# Designing a helical minibinder against a Thalassobaculum PAS domain protein

A serine at the head of a short helix is the landmark of this site on a PAS domain-containing protein from Thalassobaculum. Around it lie small residues, several arginines, the face of a neighbouring helix and a loop bearing an aspartate. The binder is a 90-residue miniprotein.

Target sequence: MQDVMISRALTSARMRSPLVREAYAYWAGKKRGDLLPARADVDPVDIPRILPHISLVEREAETGRYRYRLFGSALVDILGKEPTGKYLDEIYPDFELSESRRYRDQVFEMGKPSHRIGRPSLRFPKDFVTVERLYLPLAENGRRVDMVMGVLVFSMDSLEG

Starting binder sequence: MSRERFEELYEEGKETVRGAIEDAKEQGLSSEELKFALNVDLNVIMNSFSKEQKKRLYEEAIKIVEEQKDLGGIDKEAVLKNLRERLKKV

Predicted starting complex, target first:
Amino acid sequence: MQDVMISRALTSARMRSPLVREAYAYWAGKKRGDLLPARADVDPVDIPRILPHISLVEREAETGRYRYRLFGSALVDILGKEPTGKYLDEIYPDFELSESRRYRDQVFEMGKPSHRIGRPSLRFPKDFVTVERLYLPLAENGRRVDMVMGVLVFSMDSLEG
Amino acid sequence: MSRERFEELYEEGKETVRGAIEDAKEQGLSSEELKFALNVDLNVIMNSFSKEQKKRLYEEAIKIVEEQKDLGGIDKEAVLKNLRERLKKV
Repeated sequence: MQDVMISRALTSARMRSPLVREAYAYWAGKKRGDLLPARADVDPVDIPRILPHISLVEREAETGRYRYRLFGSALVDILGKEPTGKYLDEIYPDFELSESRRYRDQVFEMGKPSHRIGRPSLRFPKDFVTVERLYLPLAENGRRVDMVMGVLVFSMDSLEG
Repeated sequence: MSRERFEELYEEGKETVRGAIEDAKEQGLSSEELKFALNVDLNVIMNSFSKEQKKRLYEEAIKIVEEQKDLGGIDKEAVLKNLRERLKKV
């Protein structure tokens, strides 16, 4: 039984962060018809404001494990370490049961963006109240997802500020 | 693009416009934020559309916005002006 997000189509009106909206627009502009952008279509020169907030994750074919291929400097500051080249299940003990795993699985299988605002689903050194994250599928051949670009923006409890 | 695929995307496009309006009202977005959202979302849907197919969806989007009785604090005319300008550029 497939766990499918059966809500209405994703709208950028739900995206609160300008960085997330800009990333969505950038990714959308790289598509060719129904074909998904490849990793090579994402050019760091085009997106200097977004790049620090980006992760690239691939799923290893043999094991089904997720591995970071890029982890932006703003995300490094949040995590407190540099995880590029490492497996997510080694970094985050609860990864396999996490919301992050489930939605990444859906993006890899369905080839559709995933957006969420809510409490962080993975543990970080700082006690953030919310994360806004957007998972965007990438495919070398335009069709079979082989990489997911994640855009993440974290915030502290803003009720006091 | 097959007729079936176009019809799927066209219906998705209509639902996306309606969803953007509902999300904008729920989130308290400004007129500028809704205009931006519609521009981005429609571009995603119409990426593979012909010139005539784009015109058709823009016309439908305008109709959907015109039919809204209440956009909260959003300036309906500004949103319509934006869509009409986009339609002209197709």

All structures here are computed, and each change in binding reflects how a structure prediction model rates that variant's interface, with nothing measured. Each step makes substitutions in the current lead, initially the starting design, and is compared with it.

## Step 1: E33->Q + D41->N

Both acids sit on binder helix 2. E33 forms a salt bridge with target R21, while D41 packs against target T11 and S12 and hydrogen-bonds to the serine's side chain and backbone.

Predicted affinity decreases, and the model cannot place the binder reliably. The amides keep roughly the same shapes, so lost charge is the likely cause, though either position could be responsible.

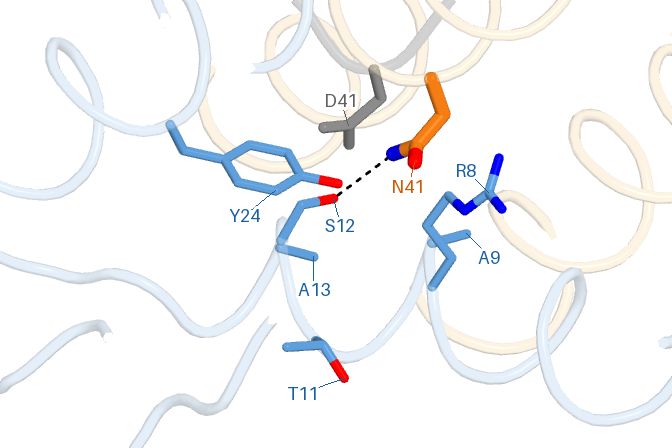
Binder D41->N near target T11, S12 and A13, with the old side chain gray, the new one orange and target residues blue. Here and below, any dashes link polar atoms that lie close in one sampled model; the text follows the consensus of the predictions, so the two can differ.

## Step 2: L9->N + E33->K

Binder L9, on helix 1, has no consistent contact with the target. E33 pairs with target R21.

The predicted effect is negative, and no dependable complex emerges. Lysine would put like charges together, and asparagine, a poor helix former, may also unsettle helix 1.

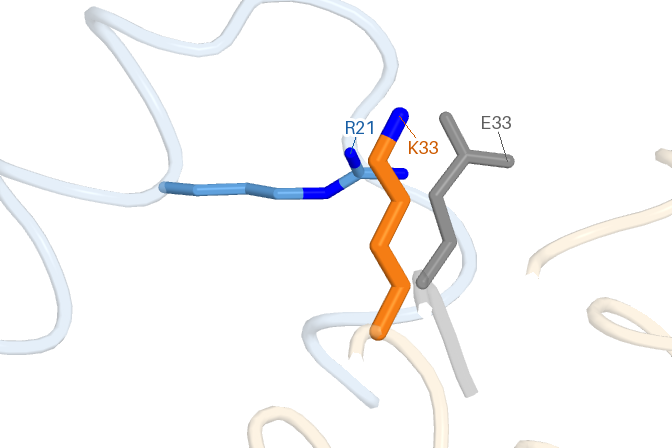
Binder E33->K beside target R21.

## Step 3: L29->E + D41->Q

Binder L29, in the loop between helices 1 and 2, rests on target A13. D41 holds target T11 and S12.

The pair is predicted to diminish binding and leaves the docking uncertain. Glutamate is an unlikely partner for an alanine methyl, and glutamine may be too long for the aspartate's hydrogen bonds.

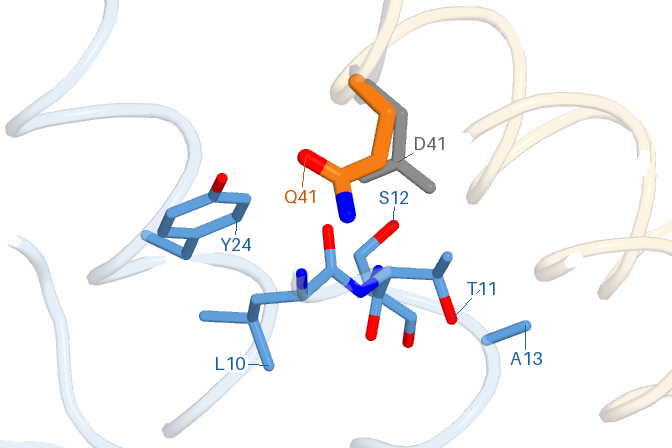
Binder D41->Q overlaid on the lead's pose, near target T11, S12 and Y24.

## Step 4: A20->K + L29->M

Binder A20, on helix 1, packs against target T11, and L29 against A13.

Predicted affinity decreases, with no trustworthy placement. Methionine is a mild change, so I suspect the lysine, which brings length and positive charge to a close contact among target arginines.

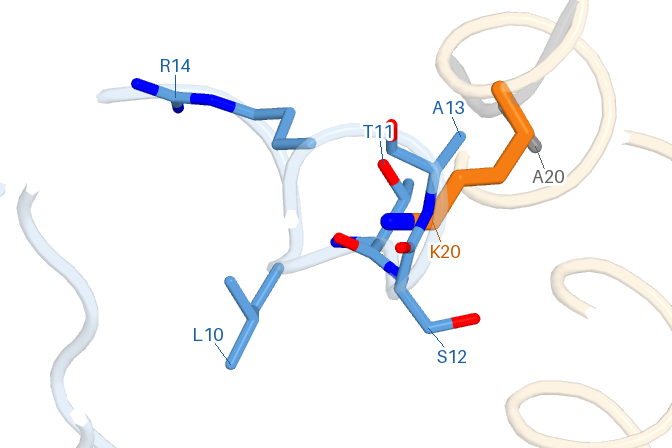
Binder A20->K overlaid on the lead's pose, near target T11, A13 and R14.

## Step 5: L29->Y + N47->D

Binder L29 covers target A13. N47, on helix 2, packs on target K31 and hydrogen-bonds to the backbone of A28, K31 and G33.

Here the predicted effect is negative and the binding mode unresolved. Aspartate cannot donate hydrogen bonds to backbone carbonyls as asparagine can, and tyrosine may fit the leucine's space poorly.

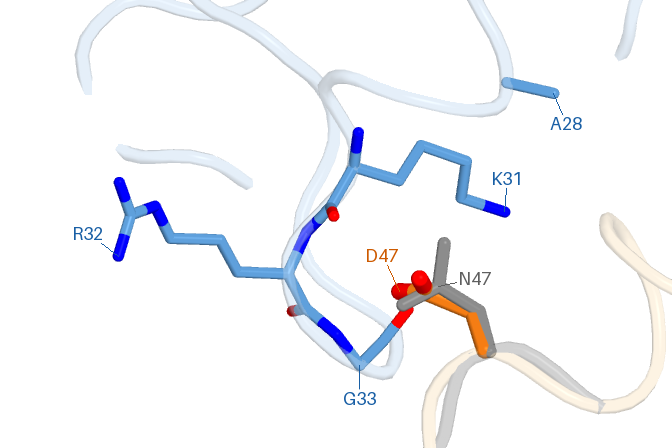
Binder N47->D overlaid on the lead's pose, near target A28, K31 and G33.

## Step 6: E26->K + L29->V

Binder E26, on helix 1, makes no lasting target contact, whereas L29 lies against A13.

These substitutions are predicted to diminish binding, and the model settles on no clear arrangement. Valine may fall short of the alanine, while the charge reversal could be unfavourable near an arginine-rich surface.

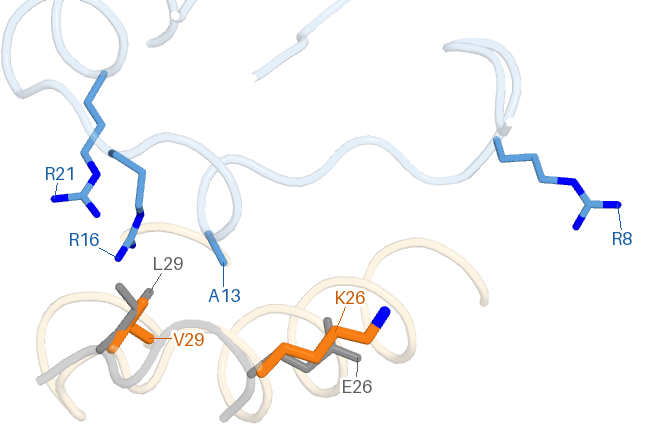
Binder E26->K + L29->V with target R8, A13, R16 and R21.

## Step 7: R5->T + E26->K

Binder R5, early in helix 1, forms a salt bridge with target D34. E26 has no regular partner on the target.

Predicted affinity decreases and the docking is unreliable. Threonine cannot replace the salt bridge, but E26->K has now appeared in two losing variants and may share the blame.

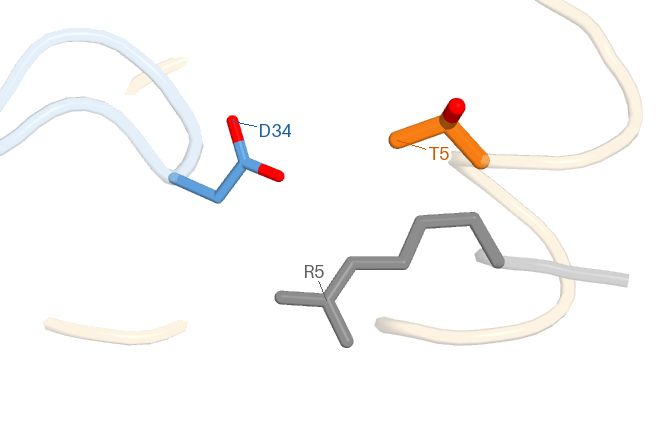
Binder R5->T beside target D34.

## Step 8: L9->M + Q27->F

On binder helix 1, L9 lacks a stable target contact and Q27 only grazes target A13 and R16.

Predicted affinity is essentially unchanged, so neither substitution is kept. M9 brushes target D34, and F27 packs against R14 and R16. Aromatic rings can lie well along arginines, but this added contact brings no evident net gain.

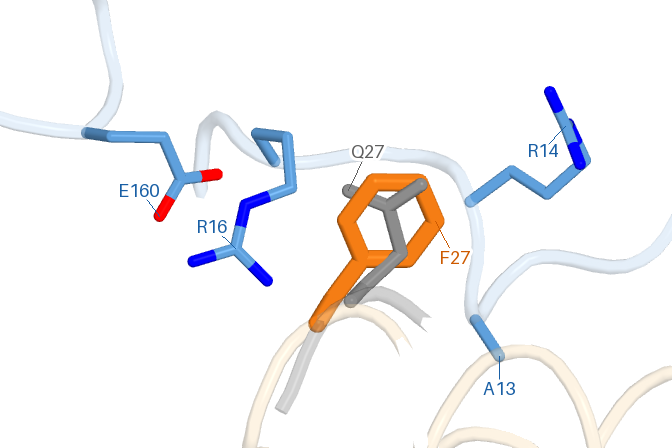
Binder Q27->F near target A13, R14 and R16.

## Step 9: V40->Y + N47->I

Binder V40, on helix 2, packs against target Y24 and A25. N47 bonds to the target backbone at A28, K31 and G33.

The predicted effect is negative, without a credible bound structure. Tyrosine is probably too large for the valine's place between helices, and the isoleucine side chain cannot hydrogen-bond.

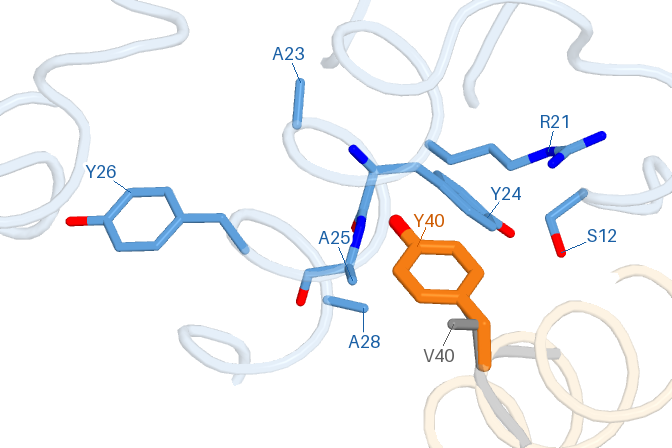
Binder V40->Y overlaid on the lead's pose, near target R21, Y24, A25 and A28.

## Step 10: A20->G + N47->L

Binder A20 touches target T11, and N47 engages the backbone around target K31.

The combination is predicted to diminish binding, and the binder's position becomes doubtful. Glycine removes a packing methyl and tends to loosen helices. Leucine resembles asparagine in shape but lacks its amide, so either change could matter.

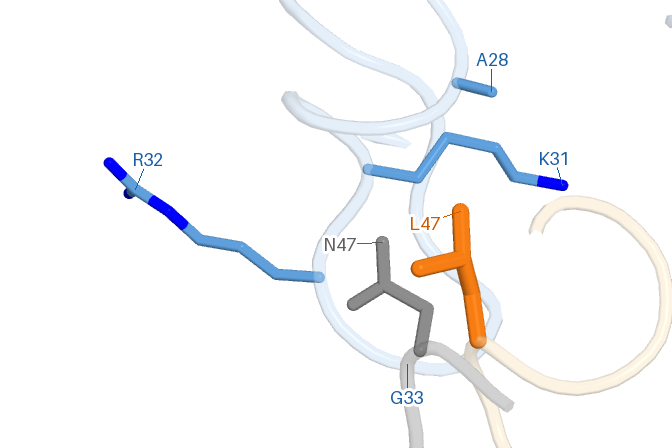
Binder N47->L near target A28, K31 and G33.

## Step 11: G19->Y + F36->Y

Binder G19, within helix 1, makes only glancing contact with target R8 and T11. F36, on helix 2, packs against target R21.

Predicted affinity increases, and this variant becomes the current lead. Y19 packs on target R8 and A9. Y36 gives up the R21 contact and just skims A25, while binder N47 stops packing on K31. Position 19 is the likelier source of the gain, since it adds surface and removes a helical glycine, but neither substitution is tested alone.

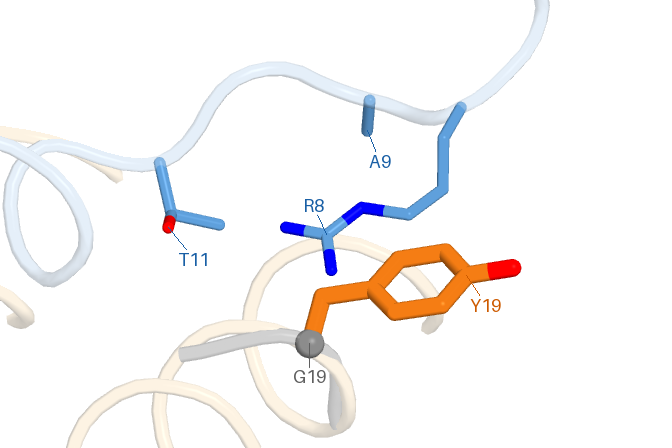
Binder G19->Y near target R8, A9 and T11.

## Step 12: A20->G + L29->T

In the new lead, binder A20 still meets target T11, and L29 meets A13.

The predicted effect is strongly negative, and no convincing complex forms. Both substitutions trim nonpolar surface, which plausibly loosens the fit around this stretch of the target.

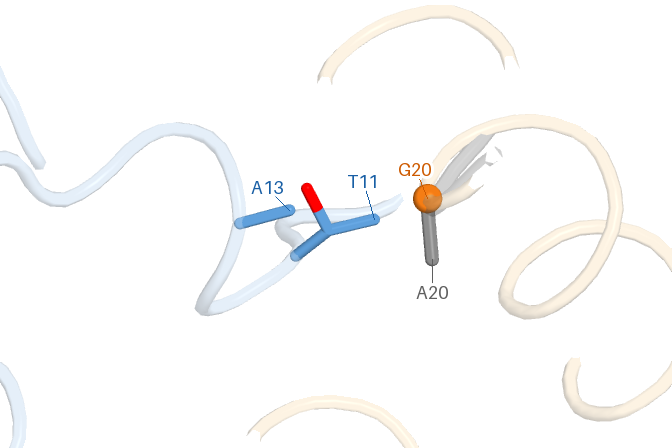
Binder A20->G overlaid on the lead's pose, near target T11 and A13.

## Step 13: A37->K + N47->E

Binder A37, on helix 2, packs on target A13 and makes a backbone hydrogen bond to S12. N47 bonds to the backbone of target G33.

Predicted affinity decreases sharply, leaving the placement uncertain. Lysine probably crowds the close approach to S12, and glutamate has no side-chain donor to offer the backbone.

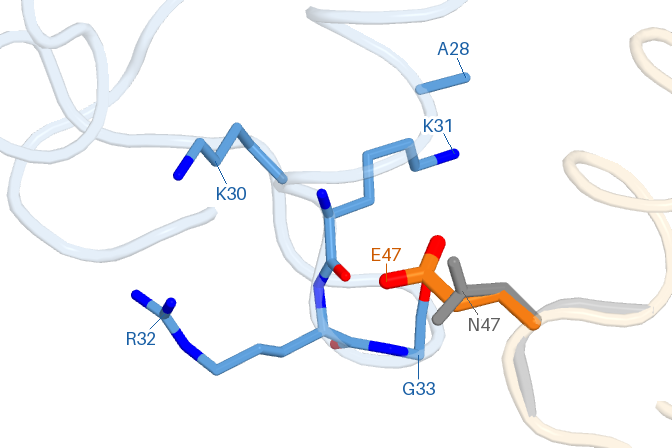
Binder N47->E overlaid on the lead's pose, near target A28, K31 and G33.

## Step 14: S48->A + L71->W

Binder S48, on helix 2, lies against target G33. L71, in a binder loop, makes no sustained target contact.

The pair is predicted to boost binding and is carried into the current lead. A48 packs on both G33 and D34 of the target, while W71 gains no steady partner there. Alanine favours helices and may sit more snugly against the loop. The contacts cannot explain any contribution from the tryptophan.

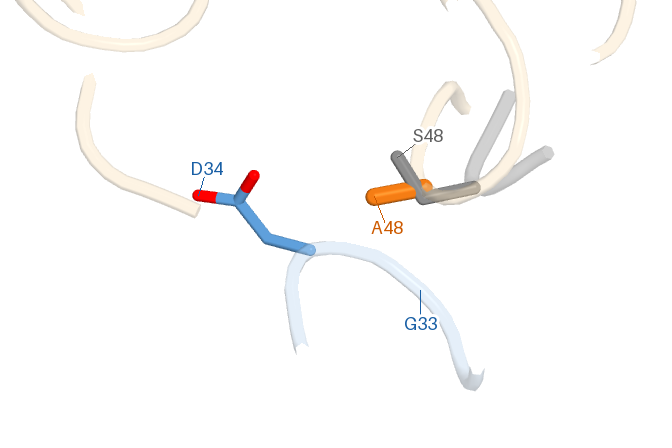
Binder S48->A beside target G33 and D34.

## Step 15: A20->Y + E33->R

Binder A20 packs on target T11. E33 by now only brushes target R21.

The predicted effect is large and negative, and the model finds no reliable docking. Tyrosine may overfill the alanine's space. Even with the earlier salt bridge faded, an arginine at 33 could be repelled by R21.

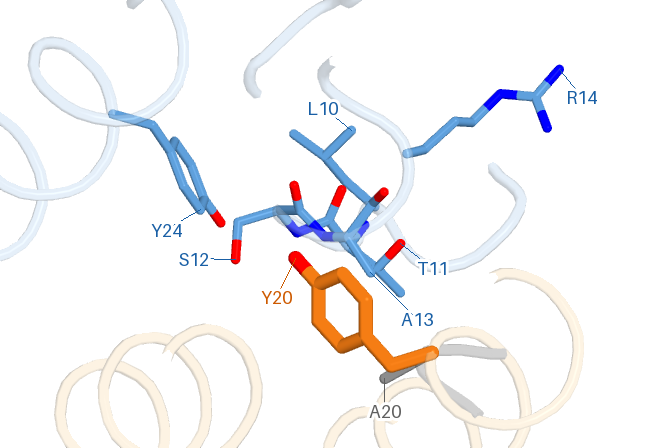
Binder A20->Y overlaid on the lead's pose, near target T11, S12, A13 and R14.

## Step 16: T16->I + A37->S

Binder T16, on helix 1, lightly touches target A9, L10 and T11. A37 packs against target A13.

Predicted affinity increases greatly, making this the current lead. S37 retains the A13 contact and hydrogen-bonds to target S12, while I16 keeps the same light contacts. Binder E15 gains a hydrogen bond to the backbone of target A9. Some packing disappears: binder A20 with T11, V44 with Y24, and N47 with G33.

A hydroxyl small enough to fit beside S12 is an attractive explanation, although isoleucine may also help by stabilising helix 1.

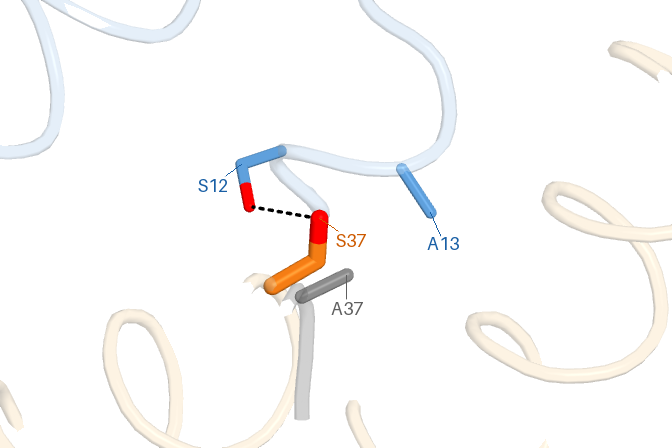
Binder A37->S beside target S12 and A13.

## Step 17: E12->G + Y19->E

On binder helix 1, E12 grazes target A9 and Y19 packs against target R8.

These changes are predicted to diminish binding substantially. E19 does form salt bridges with target R8 and R14, and binder A48 picks up packing on G33. However, G12 has no steady target contact, and binder E15 loses its bond to A9. Exposed salt bridges may not repay the loss of the ring, or the glycine may weaken the helix.

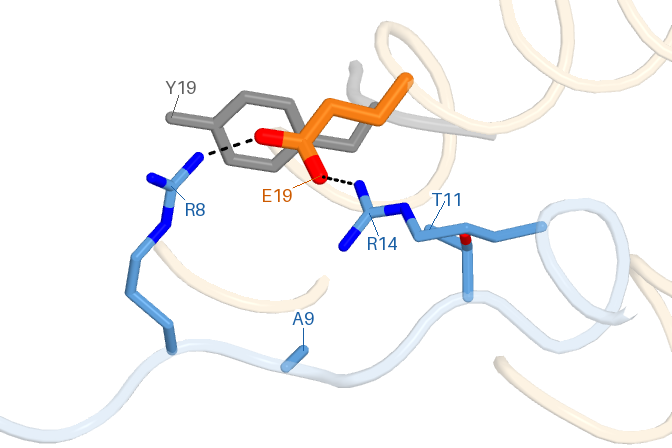
Binder Y19->E near target R8, A9 and R14.

## Step 18: L29->F + N47->Y

Binder L29 now packs on both A13 and R21 of the target, while N47 makes only faint contact with G33.

Predicted affinity decreases steeply. F29 keeps the leucine's partners and Y47 packs on target K31 and G33, but binder E15 loses its bond to A9 and Q27 its packing on R14. The local contacts do not explain the drop, though the larger rings may shift helix 1 away from its partners.

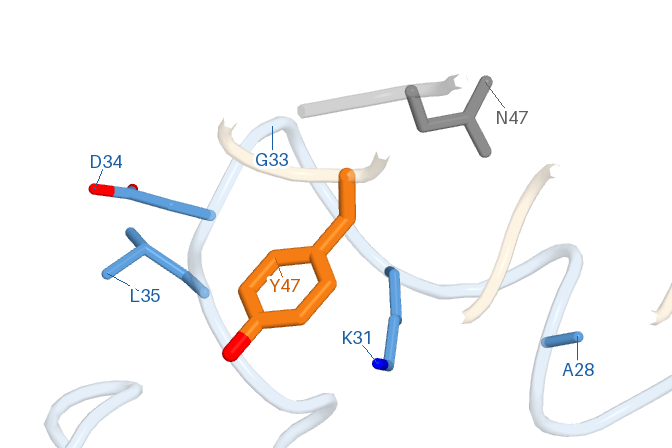
Binder N47->Y near target K31, G33 and D34.

## The final design

The best design is the one from step 16, carrying T16->I + G19->Y + F36->Y + A37->S + S48->A + L71->W. Its predicted affinity is far above that of the starting design, and its interface is modelled with confidence.

Final binder sequence: MSRERFEELYEEGKEIVRYAIEDAKEQGLSSEELKYSLNVDLNVIMNAFSKEQKKRLYEEAIKIVEEQKDWGGIDKEAVLKNLRERLKKV

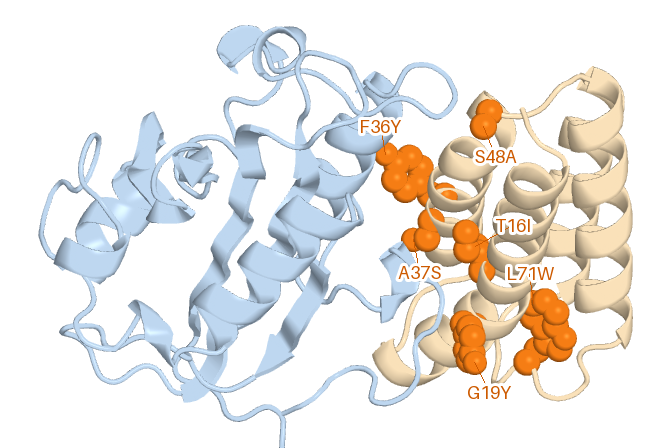
The final complex, with the target pale blue, the binder pale orange and side chains that differ from the start as orange spheres.

## What this target wants from a binder

The predictions favour short polar side chains around target S12. Binder D41 and S37 both hydrogen-bond to it, with D41 also packing on T11 and S37 on A13. Modest nonpolar residues supply the neighbouring fit: binder L29 on target A13 and R21, V40 on Y24 and A25, V44 on A28, and A48 on D34.

Helix 1 addresses the target's arginines with both charge and surface. Binder D23 forms salt bridges with R8 and R14 and hydrogen-bonds to T11, Y19 lies on R8, Q27 bonds to the R14 backbone, and E15 to that of A9. Further salt bridges join binder R5 to target D34 and binder E8 to target K112.

The predictions also favour retaining binder A20, L29, E33, D41 and N47, since every variant altering one of them loses ground. They argue against new glycines in helix 1, positive charges at binder positions 20, 26, 33 and 37, and bulky rings at 20, 29, 40 and 47. Because all substitutions come in pairs, these preferences remain inferences, and extra contacts alone do not guarantee higher predicted affinity.